# Mutating a nanobody against acylphosphatase

Our target is acylphosphatase from Chitinophagaceae.

Here is its sequence: MQKTVAITVRGKVQGVWFRRYTLEKAQQLLLTGTVRNTPDGDVAVVATGTEDQLADFIEWCWMGSPKSKVTSVTVEDKELQKFEGFEVVR

And here is our starting nanobody: QVQLVESGGGLVQAGASLRLSCAASGSIELYRPIAMGWYRQAPGKQRELVAAIIDKTGGTNYADSVKGRFTISRDRAKNMVYLQMNSLKPEDTAVYYCNFLLLRGMRSYDSWGQGTQVTVSS

Predicted complex (target, then binder):
């Protein structure tokens, strides 16, 4: 059963290739959705997949890209949304 | 509900060690733990992340100011998380809080303890 979540990743997470690594990890986990930088300095993800795929992805977000310093991750459930793939959005 | 209790704080001299413990209790079995961590807040400063550990993999993340001196660990069976603090400095003085990031469904819940004081004198 697929679900959709909104994830907010906070810390030193912009300017560290975070969105590129997010795309690669989401593809490895067969997730669809989007990732973008926010004006507040965060990274926002909307992702659709199974509960297990999403939980693994959330754990990955906590580690982040090699140069990132993640300090918090917040997750909210959303109504199911379907996406064609996973993409970086501006 | 999940309750967290920190212990192991105290007053020590610079260069000493302390080990903090955090015990989770209550309805923890209704949640999926994702990450556990230690944060600290010194007077007049914002709360900052000290160390975090990923529940499933055991991967860790440390603040730059504590790398090489502090070690986070956990005991998954007992729902405990620990912070070994070596080579303590006066600037480590703060209230230390543990935090569990938990999922129920696909919504995250943060659980926080009341804090334990660590004071490092020169």
């Amino acid at each position: 059963m697929q679900k959709t979540v909104a994830i907010t990743v906070r810390g030193k997470v912009q300017g560290v290739w975070f969105r590129r690594y997010t795309l690669e990890k989401a593809q490895q986990l067969l997730l669809t959705g989007t990732v973008r930088n926010t004006p507040d300095g965060d990274v926002a993800v909307v992702a659709t997949g199974t509960e297990d795929q999403l939980a693994d992805f959330i754990e990955w977000c906590w580690m982040g890209s090699p140069k990132s310093k993640v300090t918090s991750v917040t997750v909210e459930d959303k109504e199911l949304q379907k996406f064609e793939g996973f993409e970086v959005v501006r | 509900q999940v309750q967290l209790v920190e212990s192991g704080g105290g007053l020590v001299q610079a260069g000493a060690s302390l080990r903090l413990s955090c015990a989770a209790s209550g309805s923890i079995e209704l949640y999926r733990p994702i990450a556990m961590g230690w944060y600290r807040q010194a007077p007049g400063k914002q709360r900052e992340l000290v160390a975090a550990i990923i529940d499933k993999t055991g991967g860790t993340n440390y603040a730059d100011s504590v790398k090489g001196r502090f070690t986070i660990s956990r005991d998954r069976a007992k729902n405990m998380v620990y912070l070994q603090m070596n080579s303590l400095k006066p600037e480590d003085t703060a209230v230390y809080y543990c935090n569990f990031l938990l999922l129920r469904g696909m919504r995250s819940y943060d659980s926080w303890g009341q804090g334990t004081q660590v004071t490092v004198s020169s």

All the structures and effects we discuss are computed predictions rather than measurements, so real binding may differ.

## I54G

We begin with I54G in the binder's CDR2, numbering residues sequentially along each chain. Predicted affinity rises sharply. The isoleucine rests against target E59, W62 and M63, whereas glycine only grazes E59 and M63. Meanwhile, binder I34 gains packing on target A55 and I58, and binder K56 trades its packing on target E59 for a backbone hydrogen bond.

Why would losing a side chain help? Perhaps its bulk keeps the neighbouring residues from settling against the target's helix. This design becomes the running best.

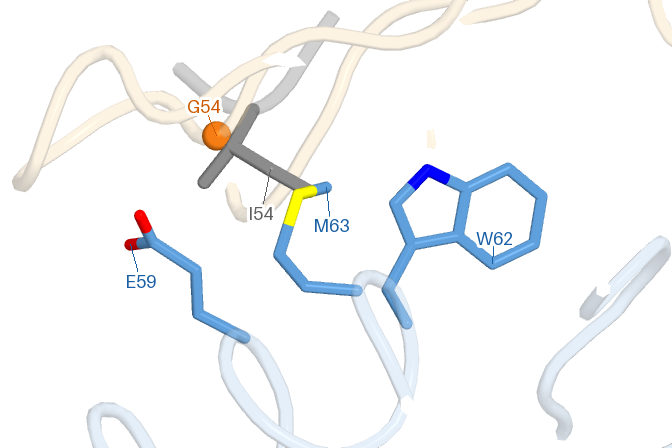
I54G beside target E59, W62 and M63, with the old side chain in gray, the new residue in orange and the target's residues in blue. Here and below, any dashes link polar atoms that lie close in one sampled model; the text goes by what most predictions agree on, which may be fewer bonds.

## M36L and D55Y

Now take M36L in CDR1 together with D55Y in CDR2. The pair is predicted to be neutral. Binder M36 has only a glancing contact with target W62, which leucine gives up, and position 55 skims target E59 as either aspartate or tyrosine. Little changes at the interface, and we keep neither mutation.

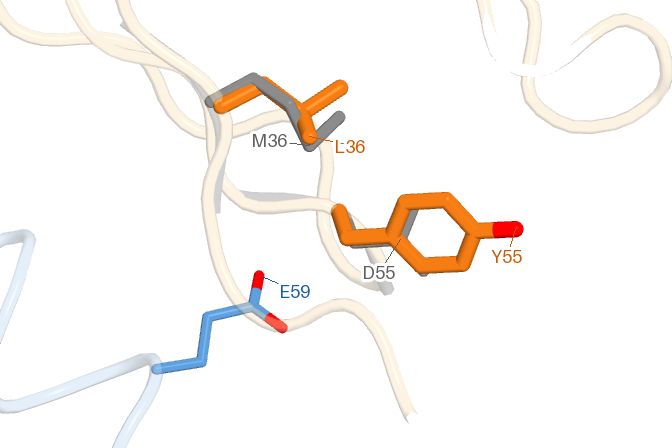
D55Y and M36L, shown with target E59.

## I34Q and N99D

With I34Q in CDR1 and N99D in CDR3, the nanobody is predicted to bind more weakly than the running best. Glutamine still lies against target A55 and I58 but loses the isoleucine's packing on E59. Position 99 has no lasting target contact either way. A polar amide may suit this nonpolar patch poorly, or the new charge may disturb the binder itself. We cannot separate the two, and both are dropped.

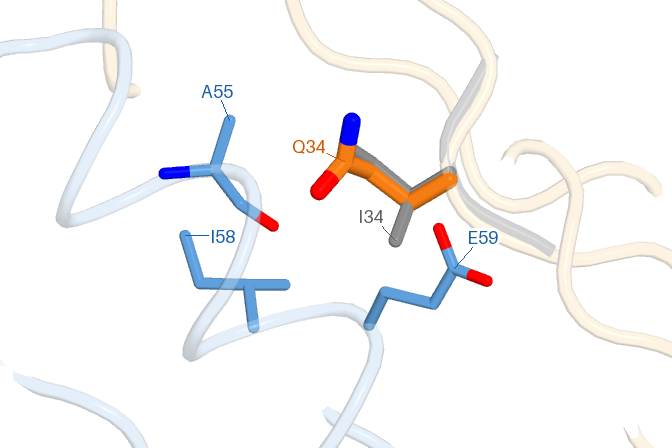
I34Q with target A55, I58 and E59.

## D55Y

What about D55Y alone? Predicted affinity is essentially unchanged. Removing a negative charge near target E59 might sound attractive, but both the aspartate and the tyrosine hardly reach that glutamate. The running best stays as it is.

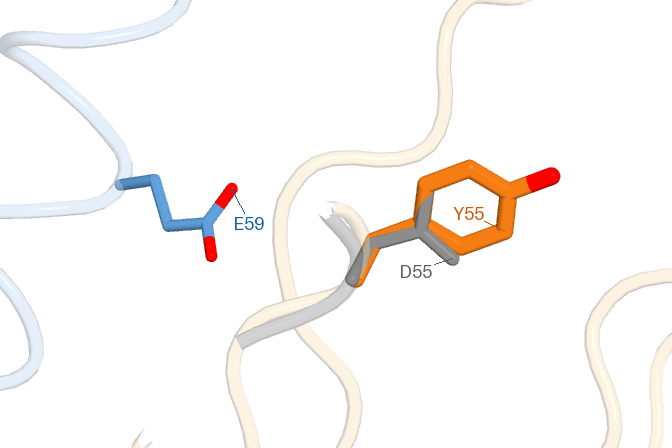
D55Y next to target E59.

## G105N and R107E

Over in CDR3 we have G105N and R107E, and their predicted effect is neutral. Position 105 remains at the fringe of target D77. Where the arginine brushes target V75 and E76, glutamate packs against E76 and D77. Binder M106 also gains packing on target K3 and a backbone hydrogen bond with D77. These extra contacts bring no clear advantage, so the pair is left behind.

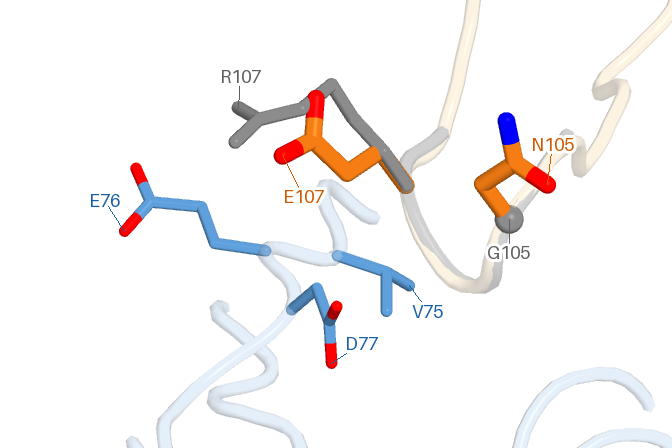
R107E and G105N alongside target V75, E76 and D77.

## K56N

The CDR2 mutation K56N is expected neither to help nor to hurt. The lysine forms a salt bridge with target D56. Asparagine replaces that with a hydrogen bond and preserves the backbone hydrogen bond to target E59. A neutral polar partner apparently serves about as well as a charged one here, and the running best retains its lysine.

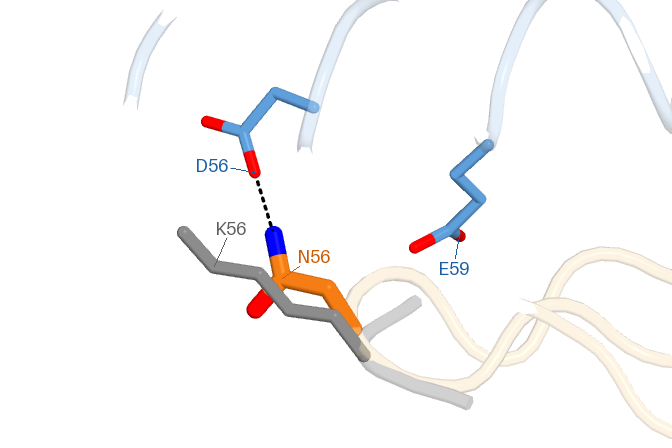
K56N facing target D56 and E59.

## G59A and S108D

Combine G59A in CDR2 with S108D in CDR3, and predicted affinity holds steady. Alanine adds packing on target M63, and binder N61 gains hydrogen bonds to the backbone of target W62 and V70. Aspartate keeps packing and hydrogen bonding with target V75, but loses the serine's backbone-to-backbone bond there and its contact with T74. Gains and losses may cancel, and neither mutation goes forward.

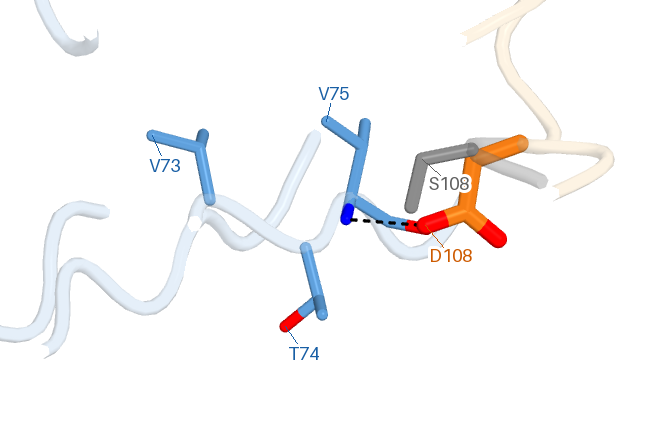
S108D beside target V73, T74 and V75.

## L101R

Next comes L101R in CDR3, which is predicted to be deleterious. The leucine sits in light contact with target I58, W62 and V73. Arginine presses against W62, but elsewhere binder I34, T57 and L103 lose their packing on target A55, E59 and V75, respectively. A long, charged side chain probably fits badly in this largely nonpolar spot, and we set it aside.

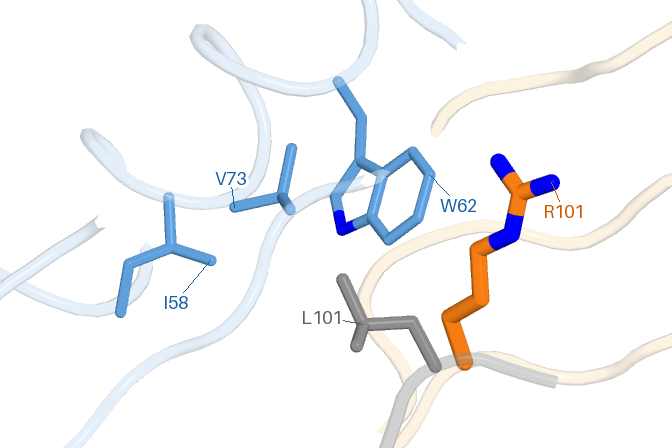
L101R among target I58, W62 and V73.

## T60L

For T60L in CDR2, the predicted effect is negligible. Threonine and leucine both just graze target M63, so the extra hydrophobic surface seems to find little to cover. The running best still carries only I54G.

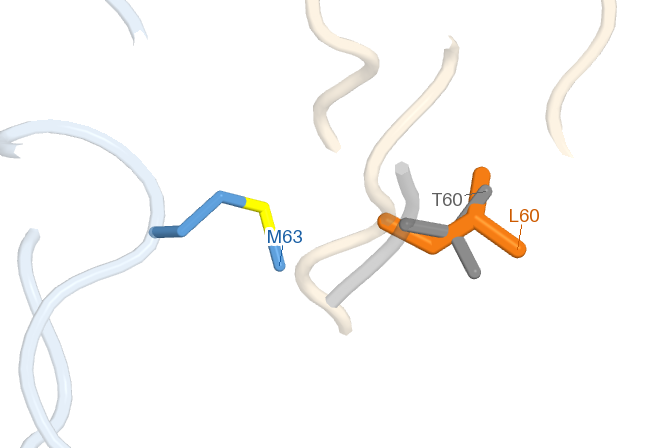
T60L near target M63.

## I53K and G54K

This design places two lysines in CDR2, I53K and G54K. Predicted affinity falls steeply. Position 53 loses its faint contact with target M63, and although binder K54 hydrogen bonds to the backbone of target W62, the nanobody shifts on the target. Binder I34 leaves target A55 and I58 for W62, while binder R32 swaps its salt bridge with target D52 for ones with D56 and E59. Crowding at position 54 would fit, though I53K may share the blame. Both are discarded.

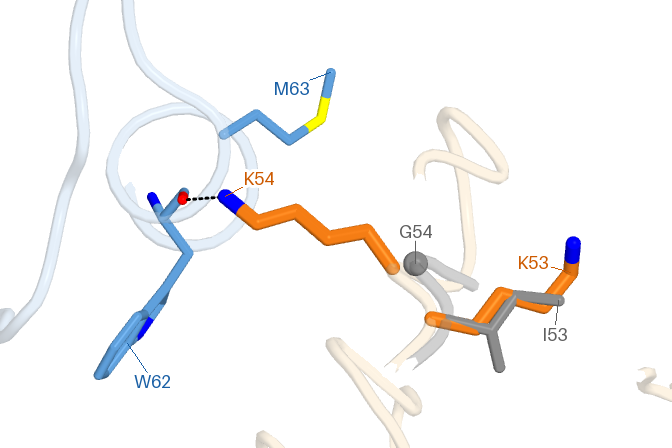
G54K and I53K with target W62 and M63, the old binder superimposed on the new pose.

## G105F and S108T

Back in CDR3, the design with G105F and S108T is predicted to bind about as tightly as the running best. Even phenylalanine at 105 scarcely meets target D77. Threonine keeps a hydroxyl at 108, preserves the hydrogen bonds to target V75 and adds one to the backbone of V73, while packing on T74 disappears. It looks like a tolerated exchange, but neither mutation is adopted.

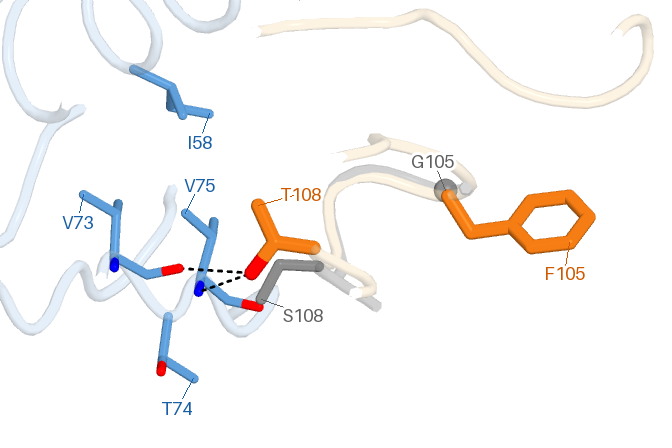
S108T and G105F with target I58, V73, T74 and V75.

## E29D and L101N

Now we pair E29D in CDR1 with L101N in CDR3, and the nanobody is predicted to bind more tightly. Position 29 makes no stable target contact before or after. At 101, the leucine's loose contacts give way to an asparagine that packs against target W62 and hydrogen bonds both to it and to the backbone of V73. Binder N61 also gains packing on target M63 and hydrogen bonds to the backbone of W62 and V70.

A compact amide may satisfy polar groups that leucine cannot, without arginine's bulk or charge. That is plausible, but no design separates L101N from E29D. Both join I54G in the running best.

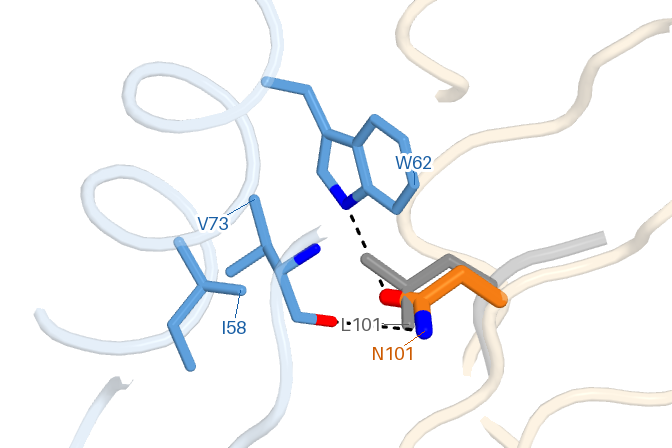
L101N with target I58, W62 and V73.

## I34K and S108F

On that background we try I34K in CDR1 and S108F in CDR3. The predicted effect is strongly negative. Beforehand, binder I34 covers target A55, I58 and E59, and binder S108 pairs with the target's strand at V75. Afterward, the nanobody cannot be placed reliably, so we have no new contacts to read. A charge on the nonpolar patch or a bulky ring against the strand could each be responsible. We keep neither.

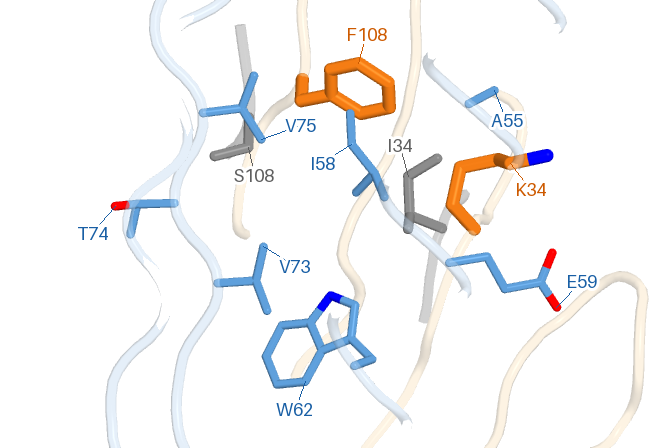
S108F and I34K, with target residues including A55, I58, E59 and V75.

## R32F and K56N

Together, R32F in CDR1 and K56N in CDR2 are expected to hurt. Phenylalanine maintains the packing on target A55 but cannot replace the arginine's salt bridge with D52. Asparagine retains the backbone bond to target E59, this time without engaging D56. Since K56N alone is neutral on the earlier background, suspicion falls on R32F, or on losing both salt bridges at once. The running best keeps both positive charges.

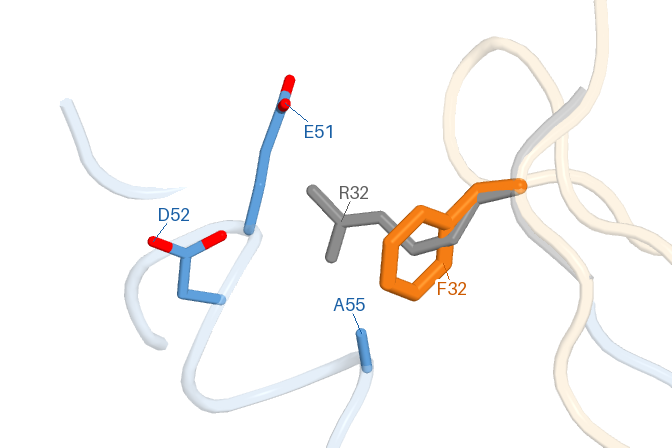
R32F beside target E51, D52 and A55.

## R107P

With R107P in CDR3, the design is predicted to bind far more weakly. The arginine only brushes target V75 and E76, and proline has no persistent contact, so we look to the neighbours. Binder N101 loses its hydrogen bond to the backbone of target V73, and binder L103 moves from target I58 and V75 to E51. Proline restricts the backbone and lacks an amide hydrogen, so it may reshape the loop. It is not carried forward.

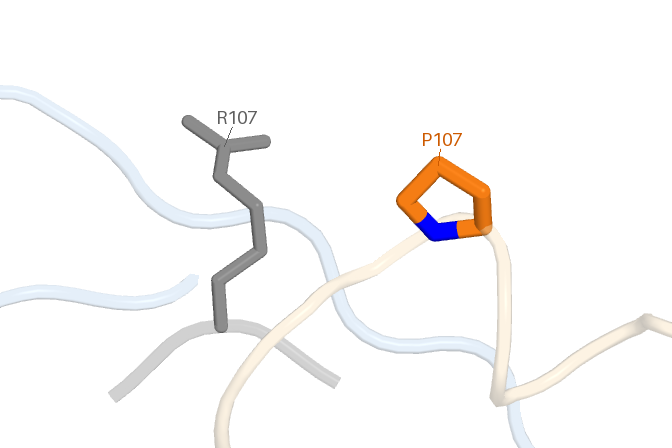
R107P with the old binder superimposed on the new pose and no target residue near enough to draw.

## R107A

At the same position, R107A is predicted to be neutral. Alanine lightly touches target V75 and D77, and some nearby contacts slip, including the backbone bond between binder M106 and target D77. We stay with arginine, but the tolerance for alanine, and earlier for glutamate, suggests that proline's problem lies in the backbone.

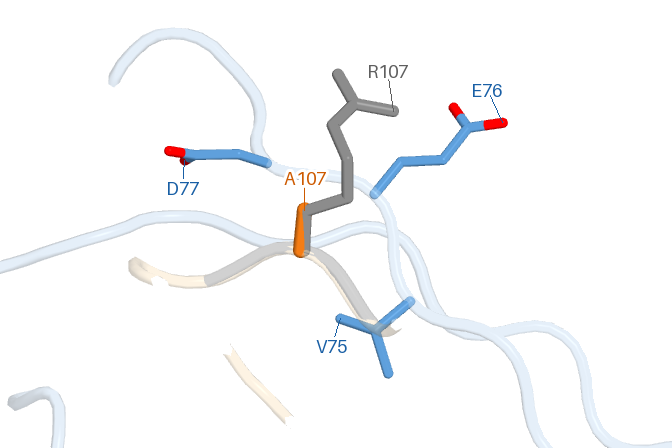
R107A alongside target V75, E76 and D77.

## G54N

We return to CDR2 for G54N, and predicted affinity falls. Asparagine makes more contact than glycine, lying against target E59 and M63 and hydrogen bonding to the E59 backbone. But binder I34 loses target A55, and binder N61 loses its contacts with target W62 and M63. As with isoleucine, a side chain here seems to gain contacts at its neighbours' expense. Glycine stays.

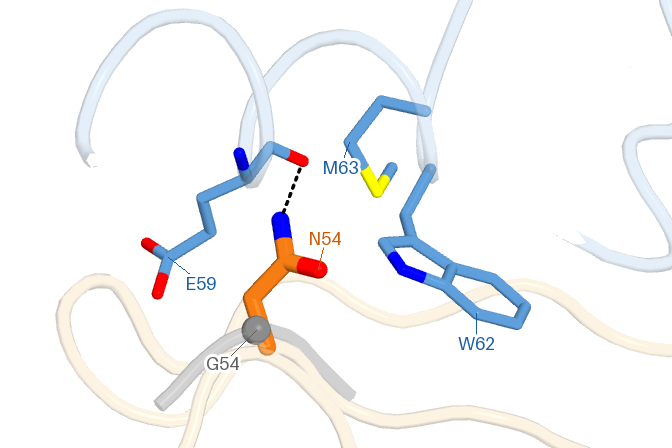
G54N with target E59, W62 and M63.

## G59P

Further along CDR2, G59P has a negative predicted effect. Glycine just reaches target M63, while proline packs against both E59 and M63, so the contacts do not explain the result. Because alanine is tolerated here alongside S108D, proline's rigid backbone is a possible cause. The running best is unchanged.

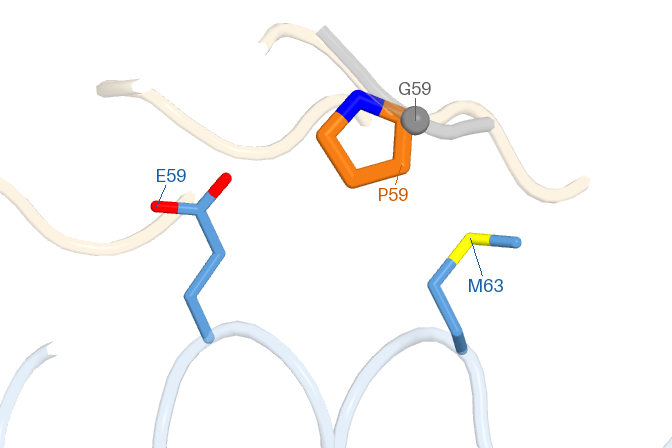
G59P next to target E59 and M63.

## The design with E29D, I54G and L101N

Our best design overall carries E29D, I54G and L101N. It is predicted to bind far more tightly than the starting nanobody, and its interface is modelled with confidence.

Here is its sequence: QVQLVESGGGLVQAGASLRLSCAASGSIDLYRPIAMGWYRQAPGKQRELVAAIGDKTGGTNYADSVKGRFTISRDRAKNMVYLQMNSLKPEDTAVYYCNFNLLRGMRSYDSWGQGTQVTVSS

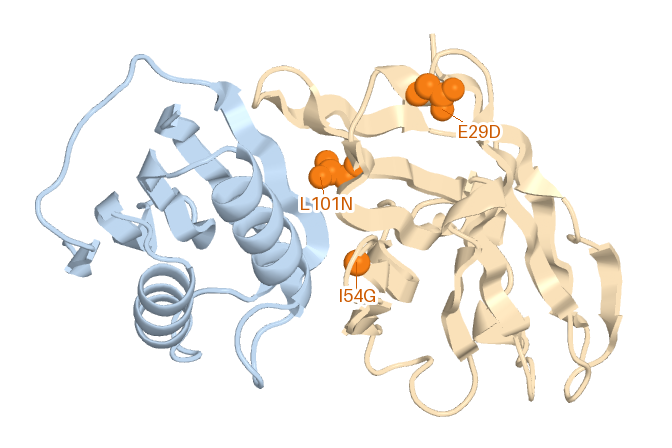
The whole final complex, with the target in pale blue, the binder in pale orange and the side chains that differ from the start as orange spheres.

So what does this target want from a binder? Along its acidic helix, the predictions favor a nonpolar core with charged partners beside it. Binder I34 and L103 cover target I58, binder A35 meets target W62, and binder R32 and K56 pair with target D52 and D56, although asparagine can serve at 56. Most clearly, they favor glycine at binder position 54.

Along the target's strand, they favor compact polar side chains that reach the backbone: binder N61 to target V70, N101 to V73, and serine or threonine at 108 to V75. N101, favored in combination with D29, also engages target W62. Binder Y39 and L49 hold target T71, binder D64 pairs with target K69, and binder M106 supplies nonpolar packing on target V5 and L54.

The predictions argue against bulk at binder position 54, arginine at 101, proline at 59 or 107, and removing the positive charges at 32 and 56 together. They also disfavor both designs with a polar or charged residue at 34, though each carries a second mutation. Throughout, they favor side chains that let their neighbours stay seated on the target over those that merely add contacts of their own.